# An antibody Fv against diadenosine hexaphosphate hydrolase

The target is diadenosine hexaphosphate hydrolase from Bacillales: MRESKVWLAAGGIVVKGNEVLVVKKTYGGLKGKWSFPAGFVEPNETVDEAAVREVLEETGIVARVRQVAALRTGVIRKEISDNMIVFLMDYVEGDPQPQEGEIEIATFMPINDLLTDPLATEYIQIILPHIPTMSSYLVGESYVPDPIFGYSSYKIFT

The starting Fv, with heavy (HC) and light (LC) chains each numbered sequentially, is: VH: EVQLVESGGGLVQPGGSLRLSCAASGFNIFFHAMHWVRQAPGKGLEWVASIGPFEEYISYADSVKGRFTISADTSKNTAYLQMNSLRAEDTAVYYCARGTGGGSVLVSSPTGLAYWGQGTLVTVSS VL: DIQMTQSPSSLSASVGDRVTITCRASQSYYSRVAWYQQKPGKAPKLLIYSTSILQSGVPSRFSGSRSGTDFTLTISSLQPEDFATYYCQQDRSKTPFTFGQGTKVEIK

Modelled complex:
């Protein structure tokens, strides 16, 4: 098995009125800080499917992808290409239920409260001001490419 | 290729100490959670300790809290398990292990333990 | 936190049989598990992670599934090399990373 130095994660910004869904993780470098639900993309799913899955697993919330909201990309210690696609998502149903063992708190919070909260991560504070006025762009659609390529799922966001 | 090699096991009296090493190659230990898992003779697998990516999260099984310390030295690409106040029930083969993927600053979703060393035997006996 | 209760503790089966091993989580319906195979004197080998994703190089006769808090490892057609002990484990980064007690599979 090969070691990958290019990582791909997906996150979701679930909007419900003027609030967004946020979590505090129980561990890691972001312990005790507000962030969006997020996780690594797995082999049998597209990136938007990973966002839906992680939102459901971490918070119990069912949400639908609206569009791409952001791409966060960086290089850690000149060694790891660390990439995350963040989706703007619409609330469908559920009450926040933090995933036992991984999530300390899952809740909806007003965007304006998060912008000034010292426990909100810088990355979400950079993204959140754009949400209320975000244009409808990079909306996903499924396609069926040439069968010779063997895709079981294929989407383009435009 | 990813390899993990444990060392430092041996015979020790109750109350004694040992330090286990897990030398890693084929990846940079700093970007991965590293784990110690032990197996007593004839028994099942027992998780012992973990140190998360970026060395930022350390956790221990209740049976070893206060006695064992997990650490890492990125310059040597090696994880360690310092074992103090050893007891007979700590007798086991100790494995180090790593999950299938790394961790991001914003994401921590380690998967199953894909890489294991061959283990080092620790015997605690009078 | 999450306890993993594995059953059966042992079983005997013939080559070609369908074998099912169950692991029950004590809590929470968003748990995921990993499955391992261990042969005597060897380190464990990862078979399945994230409940149903087959590890690279593992034969397709192995599969994993979930129903509620019950997680299942299935070997669709048991082969002679599948004689081993099988363990489940919670497959998320939160502690404890609890293993099931193990299931010994003997081929007759």
């Amino acid at each position: 098995m090969r070691e990958s130095k290019v990582w791909l994660a997906a996150g979701g910004i679930v909007v419900k009125g003027n609030e967004v869904l946020v979590v505090k993780k129980t561990y890691g470098g972001l312990k005790g800080k507000w962030s969006f639900p997020a996780g690594f993309v797995e082999p049998n799913e597209t990136v938007d499917e990973a966002a839906v899955r992680e939102v459901l697993e971490e918070t119990g919330i069912v949400a639908r992808v609206r569009q791409v909201a952001a791409l966060r990309t960086g290089v850690i210690r000149k060694e790891i290409s660390d990439n995350m696609i963040v989706f703007l998502m619409d609330y469908v149903e559920g009450d926040p239920q933090p995933q036992e063992g991984e999530i300390e708190i899952a809740t909806f919070m007003p965007i304006n409260d998060l912008l000034t909260d010292p426990l909100a991560t810088e990355y979400i504070q950079i993204i959140l001001p754009h949400i209320p006025t975000m244009s409808s762009y990079l909306v996903g659609e499924s396609y069926v490419p040439d069968p010779i390529f063997g895709y079981s799922s294929y989407k383009i966001f435009t | 290729e990813v390899q993990l090699v444990e060392s430092g096991g041996g015979l020790v009296q109750p109350g004694g100490s040992l330090r286990l090493s897990c030398a890693a190659s084929g990846f940079n230990i700093f970007f991965h959670a590293m784990h110690w898992v032990r197996q007593a003779p004839g028994k099942g697998l027992e998780w012992v300790a973990s140190i998360g990516p970026f060395e930022e999260y350390i956790s221990y099984a209740d049976s070893v809290k206060g006695r064992f310390t997990i650490s890492a030295d990125t310059s040597k690409n090696t994880a360690y398990l310092q074992m103090n106040s050893l007891r007979a029930e700590d007798t086991a083969v100790y494995y180090c292990a790593r999950g299938t993927g790394g961790g991001s600053v914003l994401v921590s979703s380690p998967t199953g333990l894909a890489y294991w060393g061959q283990g080092t035997l620790v015997t605690v006996s009078s | 936190d999450i306890q993993m209760t594995q059953s059966p503790s042992s079983l005997s089966a013939s080559v070609g049989d369908r074998v099912t091993i169950t692991c029950r989580a004590s809590q929470s319906y968003y748990s995921r598990v990993a499955w391992y195979q261990q042969k005597p004197g060897k380190a464990p080998k990862l078979l399945i992670y994230s409940t149903s994703i087959l590890q690279s190089g593992v034969p397709s006769r192995f599969s994993g599934s979930r129903s509620g808090t019950d997680f299942t490892l299935t070997i669709s057609s048991l082969q002679p090399e599948d004689f081993a002990t099988y363990y489940c484990q919670q497959d998320r980064s939160k502690t404890p990373f609890t293993f099931g007690q193990g299931t010994k599979v003997e081929i007759k």

All structures and binding outcomes here are predicted by computation rather than measured.

## Candidate 1

HC A114→L together with LC R32→Y is predicted to weaken binding. LC R32 forms salt bridges with target E42 and E57, which a neutral tyrosine cannot replace, while HC A114 has no stable contact. Losing the charge is a plausible cause, but the new complex is too uncertain to interpret. The starting design remains the running best.

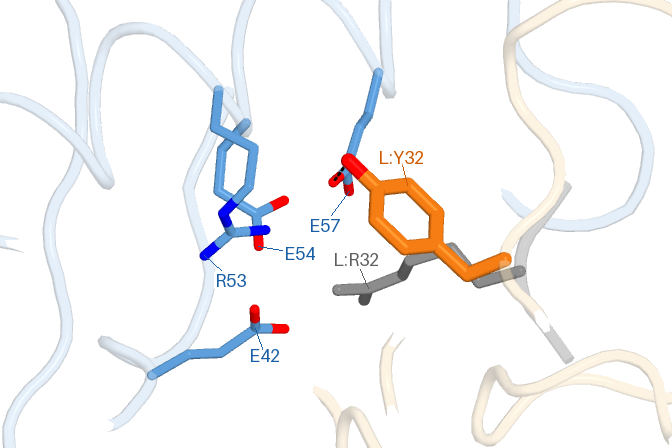
LC R32→Y near target E42, R53, E54 and E57, with the old side chain gray, the new one orange and target residues blue. These views use one predicted model apiece and draw its polar contacts as dashes; the text goes by what most predictions agree on, which may be fewer bonds.

## Candidate 2

HC G101→Q is expected to help. Glycine makes no lasting contact from this CDR-H3 position, whereas glutamine reaches the ring of target F40. That added packing probably explains the gain, although elsewhere HC E56 also meets target G28 and LC R92 loses its salt bridge to target E102. The substitution joins the running best.

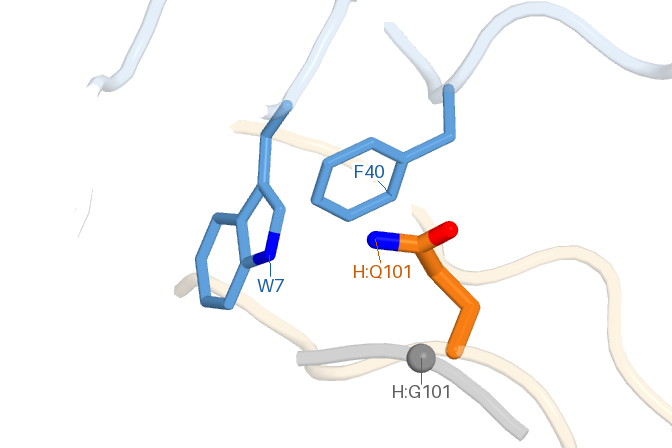
HC G101→Q beside target W7 and F40.

## Candidate 3

Pairing HC V105→P with LC K94→R is predicted to strengthen binding, and both are kept. HC position 105 only grazes the target with either residue. In CDR-L3, arginine stays against target Y27 but lacks lysine's hydrogen bond to it and salt bridge to target E102.

HC S108 meanwhile trades hydrogen bonds to target A38, F40 and E58 for bonding to Y27. These contacts do not readily explain the gain. Proline may usefully stiffen CDR-H3, but neither substitution is tested alone.

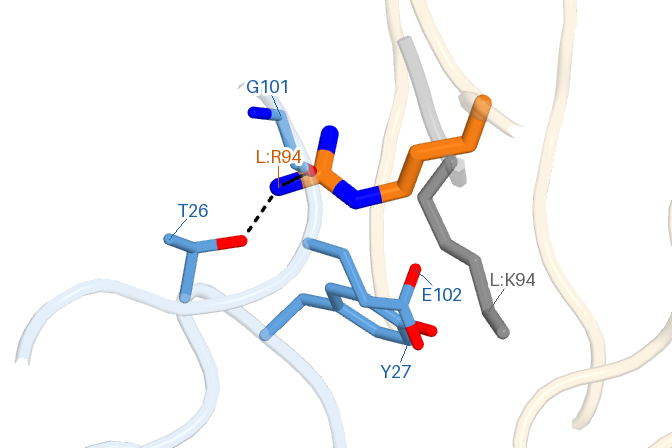
LC K94→R with target T26, Y27, G101 and E102.

## Candidate 4

With HC E56→T and LC R92→L, binding is predicted to weaken, so neither is kept. LC R92 forms salt bridges with E54, E57 and E58 on a target helix, while leucine finds no stable partner. In CDR-H2, threonine retains contact with target G28 and adds G29. Leaving the acidic helix without this positive charge is the likelier cost.

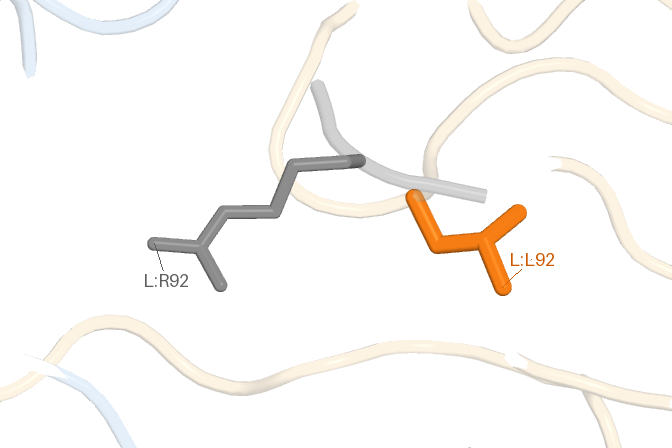
LC R92→L, with the old binder overlaid on the new pose.

## Candidate 5

HC G102→S plus HC S108→T is expected to hurt badly, and the running best stands. HC G102 brushes target W7 and F40, and HC S108 hydrogen-bonds to target Y27 and E102. The altered Fv cannot be placed reliably, so its contacts are unknown. CDR-H3 may need glycine's flexibility or lack room for a branched threonine.

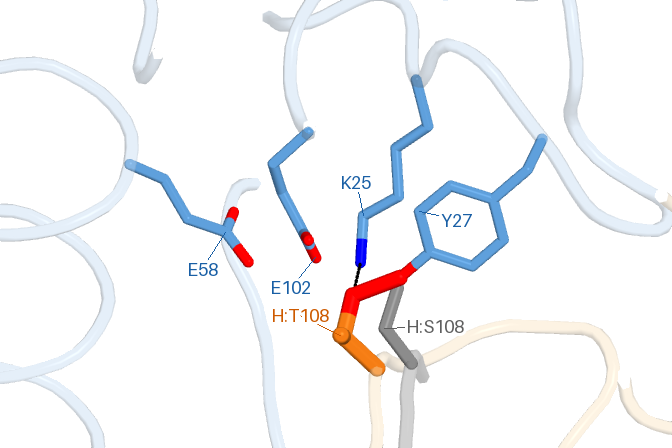
HC S108→T among target K25, Y27, E58 and E102.

## Candidate 6

HC L106→P is predicted to weaken binding and is dropped. Leucine rests against target L30, R72 and Y123. Proline keeps L30 and Y123 and gains a backbone hydrogen bond to target K25, but no longer reaches R72. That loss, or the constraint of consecutive prolines in CDR-H3, may outweigh the new bond.

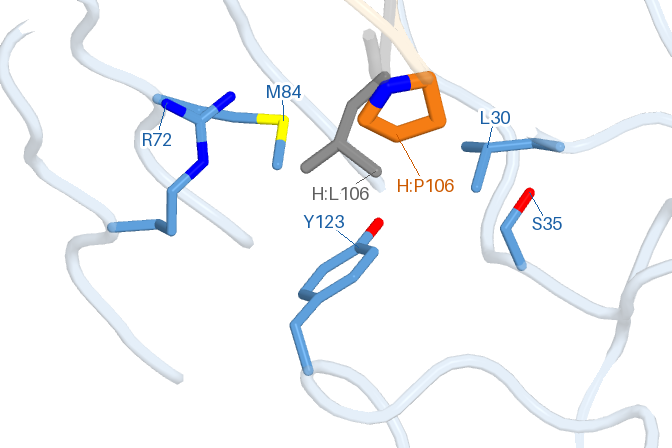
HC L106→P with target L30, R72, M84 and Y123.

## Candidate 7

The combination of HC Y57→R and HC Y115→R is expected to hurt. HC R57 lies against target Y27 as the tyrosine did, and HC position 115 goes from no stable contact to a faint one with target M1. The contacts offer no clear explanation. Both tyrosines stay in the running best.

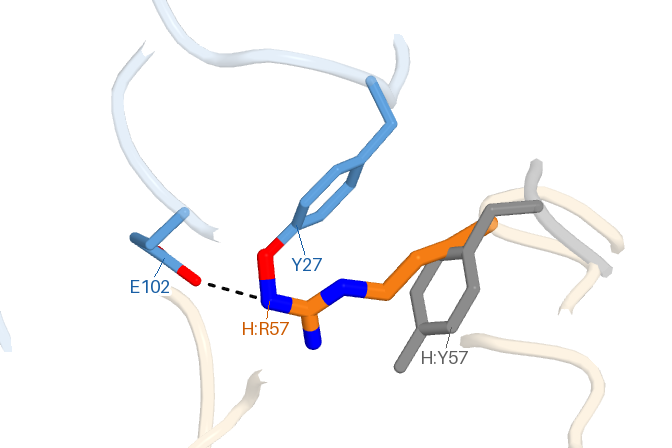
HC Y57→R near target Y27 and E102.

## Candidate 8

HC E56→T, now with LC T95→L, is predicted to weaken binding, and the pair is discarded. HC T56 preserves the contact with target G28. LC T95 has no regular partner, and leucine only skims target G101. Both candidates carrying HC T56 fare worse, which casts suspicion on it without isolating its effect.

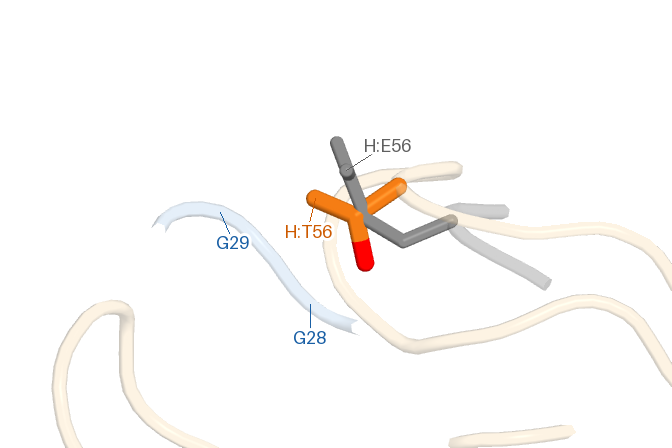
HC E56→T beside target G28 and G29.

## Candidate 9

Making HC S108→E and LC R92→F together is expected to hurt, so the running best is unchanged. Glutamate gives up serine's hydrogen bonds to target Y27 and E102 and brings a negative charge close to E102. Phenylalanine touches target Q99 but forfeits the salt bridges to E54, E57 and E58. Either substitution could suit this acidic surface poorly.

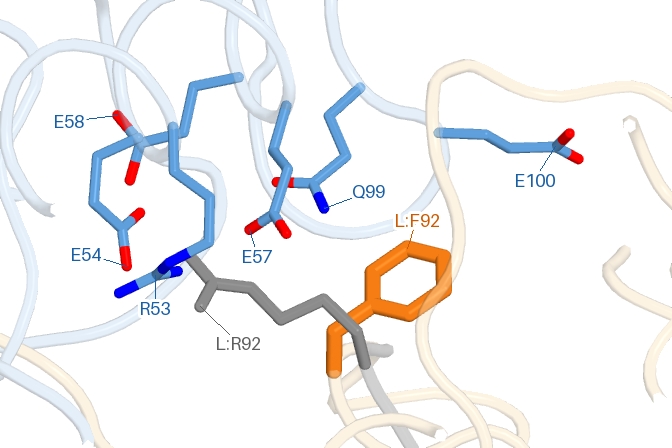
LC R92→F with target R53, E54, E57, E58 and Q99.

## Candidate 10

HC S104→M leaves predicted binding about the same and is not adopted. Serine contacts target W7, and the longer methionine also reaches A9, F40 and D82. Nearby, HC S108 regains backbone hydrogen bonds to target A38 and F40 but loses its bond to Y27, and HC L106 leaves target R72. The gains and losses may cancel.

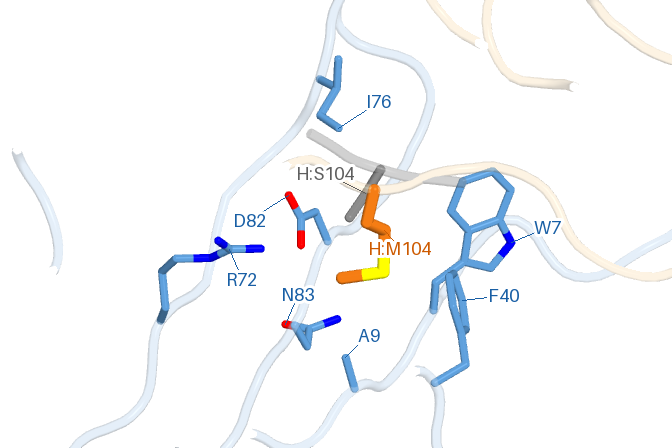
HC S104→M among target W7, A9, F40 and D82.

## Candidate 11

HC F30→E with HC S104→F is predicted to weaken binding, and neither carries forward. In CDR-H1, glutamate replaces packing against target R77 with a salt bridge. HC F104 contacts target I76 instead of W7, while HC L106 loses target R72 and Y123. The bulky ring may displace CDR-H3, or the salt bridge may be a poor exchange for aromatic packing.

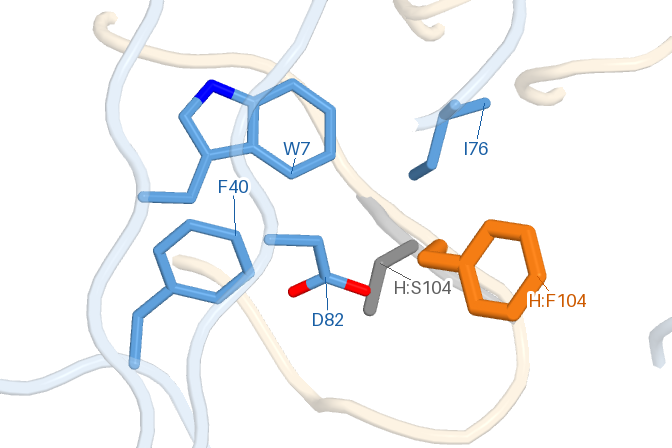
HC S104→F with target W7, F40, I76 and D82.

## Candidate 12

On its own, HC F30→P is expected to hurt greatly and is rejected. Phenylalanine lies against target R77, which proline hardly reaches. Contacts from HC L106 to target Y123 and the HC S108 hydrogen bond to target Y27 also disappear. Proline may both remove useful packing and distort CDR-H1, shifting how the Fv sits.

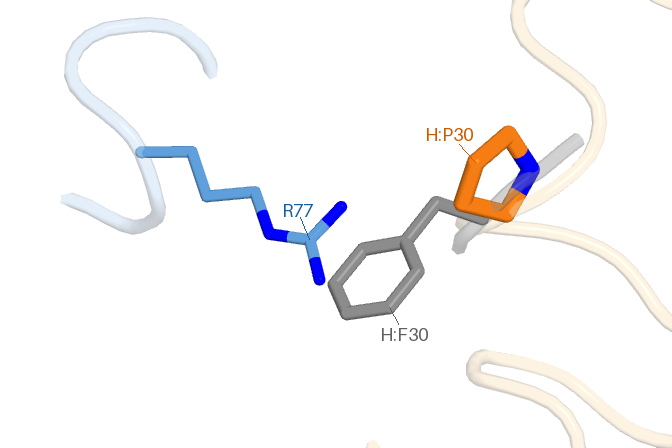
HC F30→P beside target R77.

## Candidate 13

HC Y57→D and HC L106→D are together predicted to strengthen binding, and both enter the running best. HC D57 keeps the contact with target Y27 and adds a hydrogen bond to the backbone of G28. HC D106 loses target Y123 but retains L30 and R72, now forming a salt bridge with R72 despite the nearby negative charge of target D82.

HC P105 also gains backbone hydrogen bonds with target G29 and L30. Engaging R72 may matter, since proline at HC position 106 loses it and fares worse, but the credit cannot be assigned to either aspartate alone.

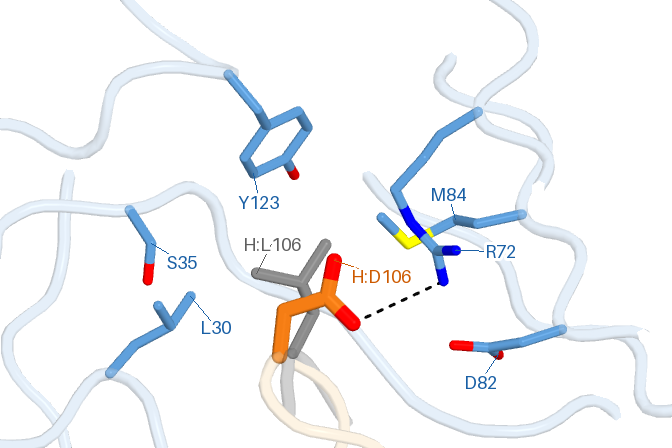
HC L106→D with target L30, R72, D82 and Y123.

## Candidate 14

HC H32→Y is expected to make little difference and is left out. Histidine in CDR-H1 only grazes target E3, while tyrosine hydrogen-bonds to it. A bond near the target's N-terminus may gain little over bonding to water.

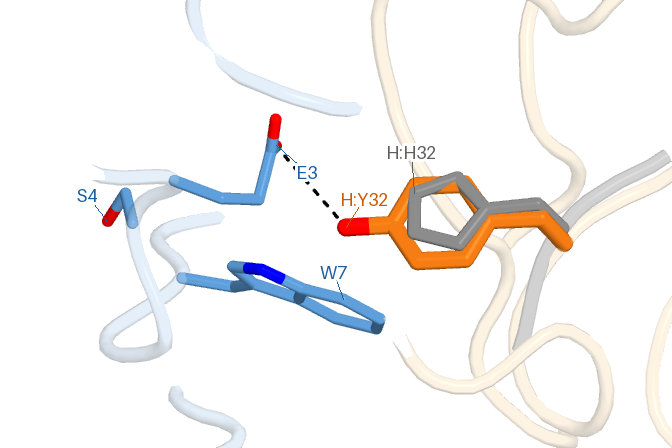
HC H32→Y near target E3, S4 and W7.

## Candidate 15

After HC S108→P, predicted binding is essentially unchanged, so serine stays. Proline loses the hydrogen bond to target Y27 but still rests against it and adds contact with K25. The hydroxyl therefore seems dispensable, at least when packing replaces it.

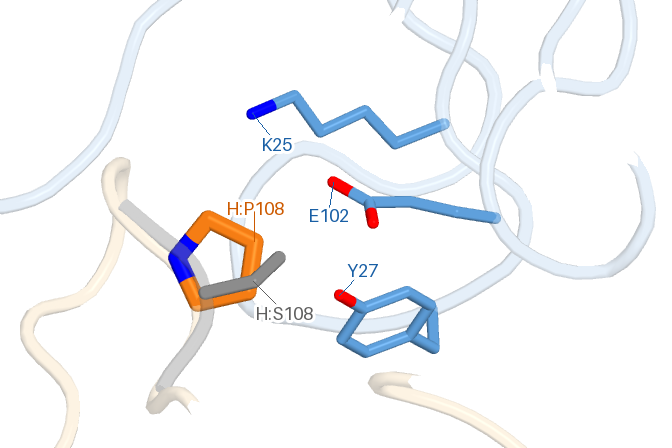
HC S108→P with target K25, Y27 and E102.

## Candidate 16

HC Q101→P with the reversion LC R94→K is predicted to weaken binding sharply, and neither is kept. Proline still contacts target F40, while lysine engages target G101 through packing and a backbone hydrogen bond instead of lying against Y27. These shifts hardly explain so large a loss. Proline may strain CDR-H3, but the reversion could also contribute.

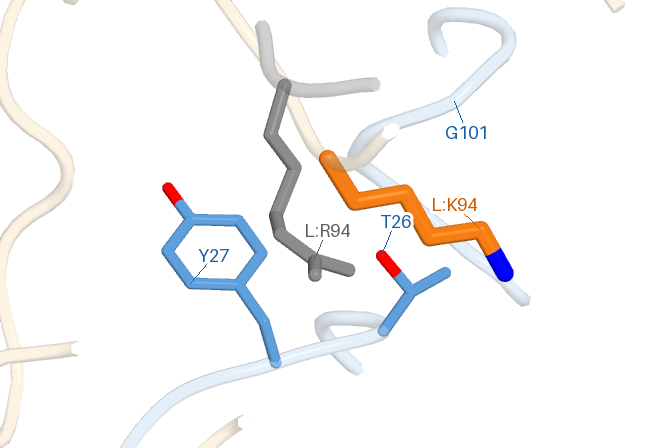
LC R94→K beside target T26, Y27 and G101.

## The resulting design

Candidate 13 is the overall best and is predicted to bind far better than the starting Fv. It carries HC Y57→D, G101→Q, V105→P and L106→D, plus LC K94→R.

Its sequence is: VH: EVQLVESGGGLVQPGGSLRLSCAASGFNIFFHAMHWVRQAPGKGLEWVASIGPFEEDISYADSVKGRFTISADTSKNTAYLQMNSLRAEDTAVYYCARGTQGGSPDVSSPTGLAYWGQGTLVTVSS VL: DIQMTQSPSSLSASVGDRVTITCRASQSYYSRVAWYQQKPGKAPKLLIYSTSILQSGVPSRFSGSRSGTDFTLTISSLQPEDFATYYCQQDRSRTPFTFGQGTKVEIK

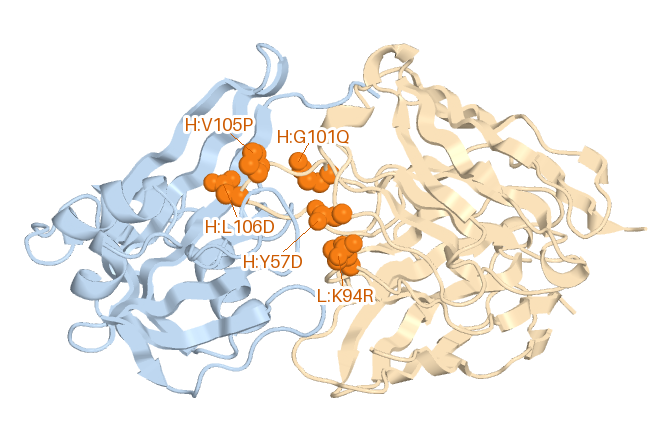
The final complex, with the target pale blue, the binder pale orange and the substituted side chains as orange spheres.

## What this target wants

The predictions favor positive charge facing the target's acidic patch: LC R92 against target E54, E57 and E58, and LC R32 against target E42 and E57. Every candidate removing either arginine fares worse, though each carries a second substitution. They also favor aromatic packing from HC F30 against target R77. Neighboring HC F31, never varied, lies against target W7 and the region from I76 to I80.

In CDR-H3, glutamine at HC position 101, reaching target F40, is the only gain shown in isolation. Aspartates at HC positions 57 and 106, facing the target's G28 backbone and R72 respectively, are favored as a pair, as are HC P105 and LC R94.

The predictions argue against proline at HC positions 30 and 106 and, less certainly, against proline at 101, replacing HC G102, or placing an acid beside target E102. Extra contacts alone, as with HC M104 or Y32, need not improve predicted binding.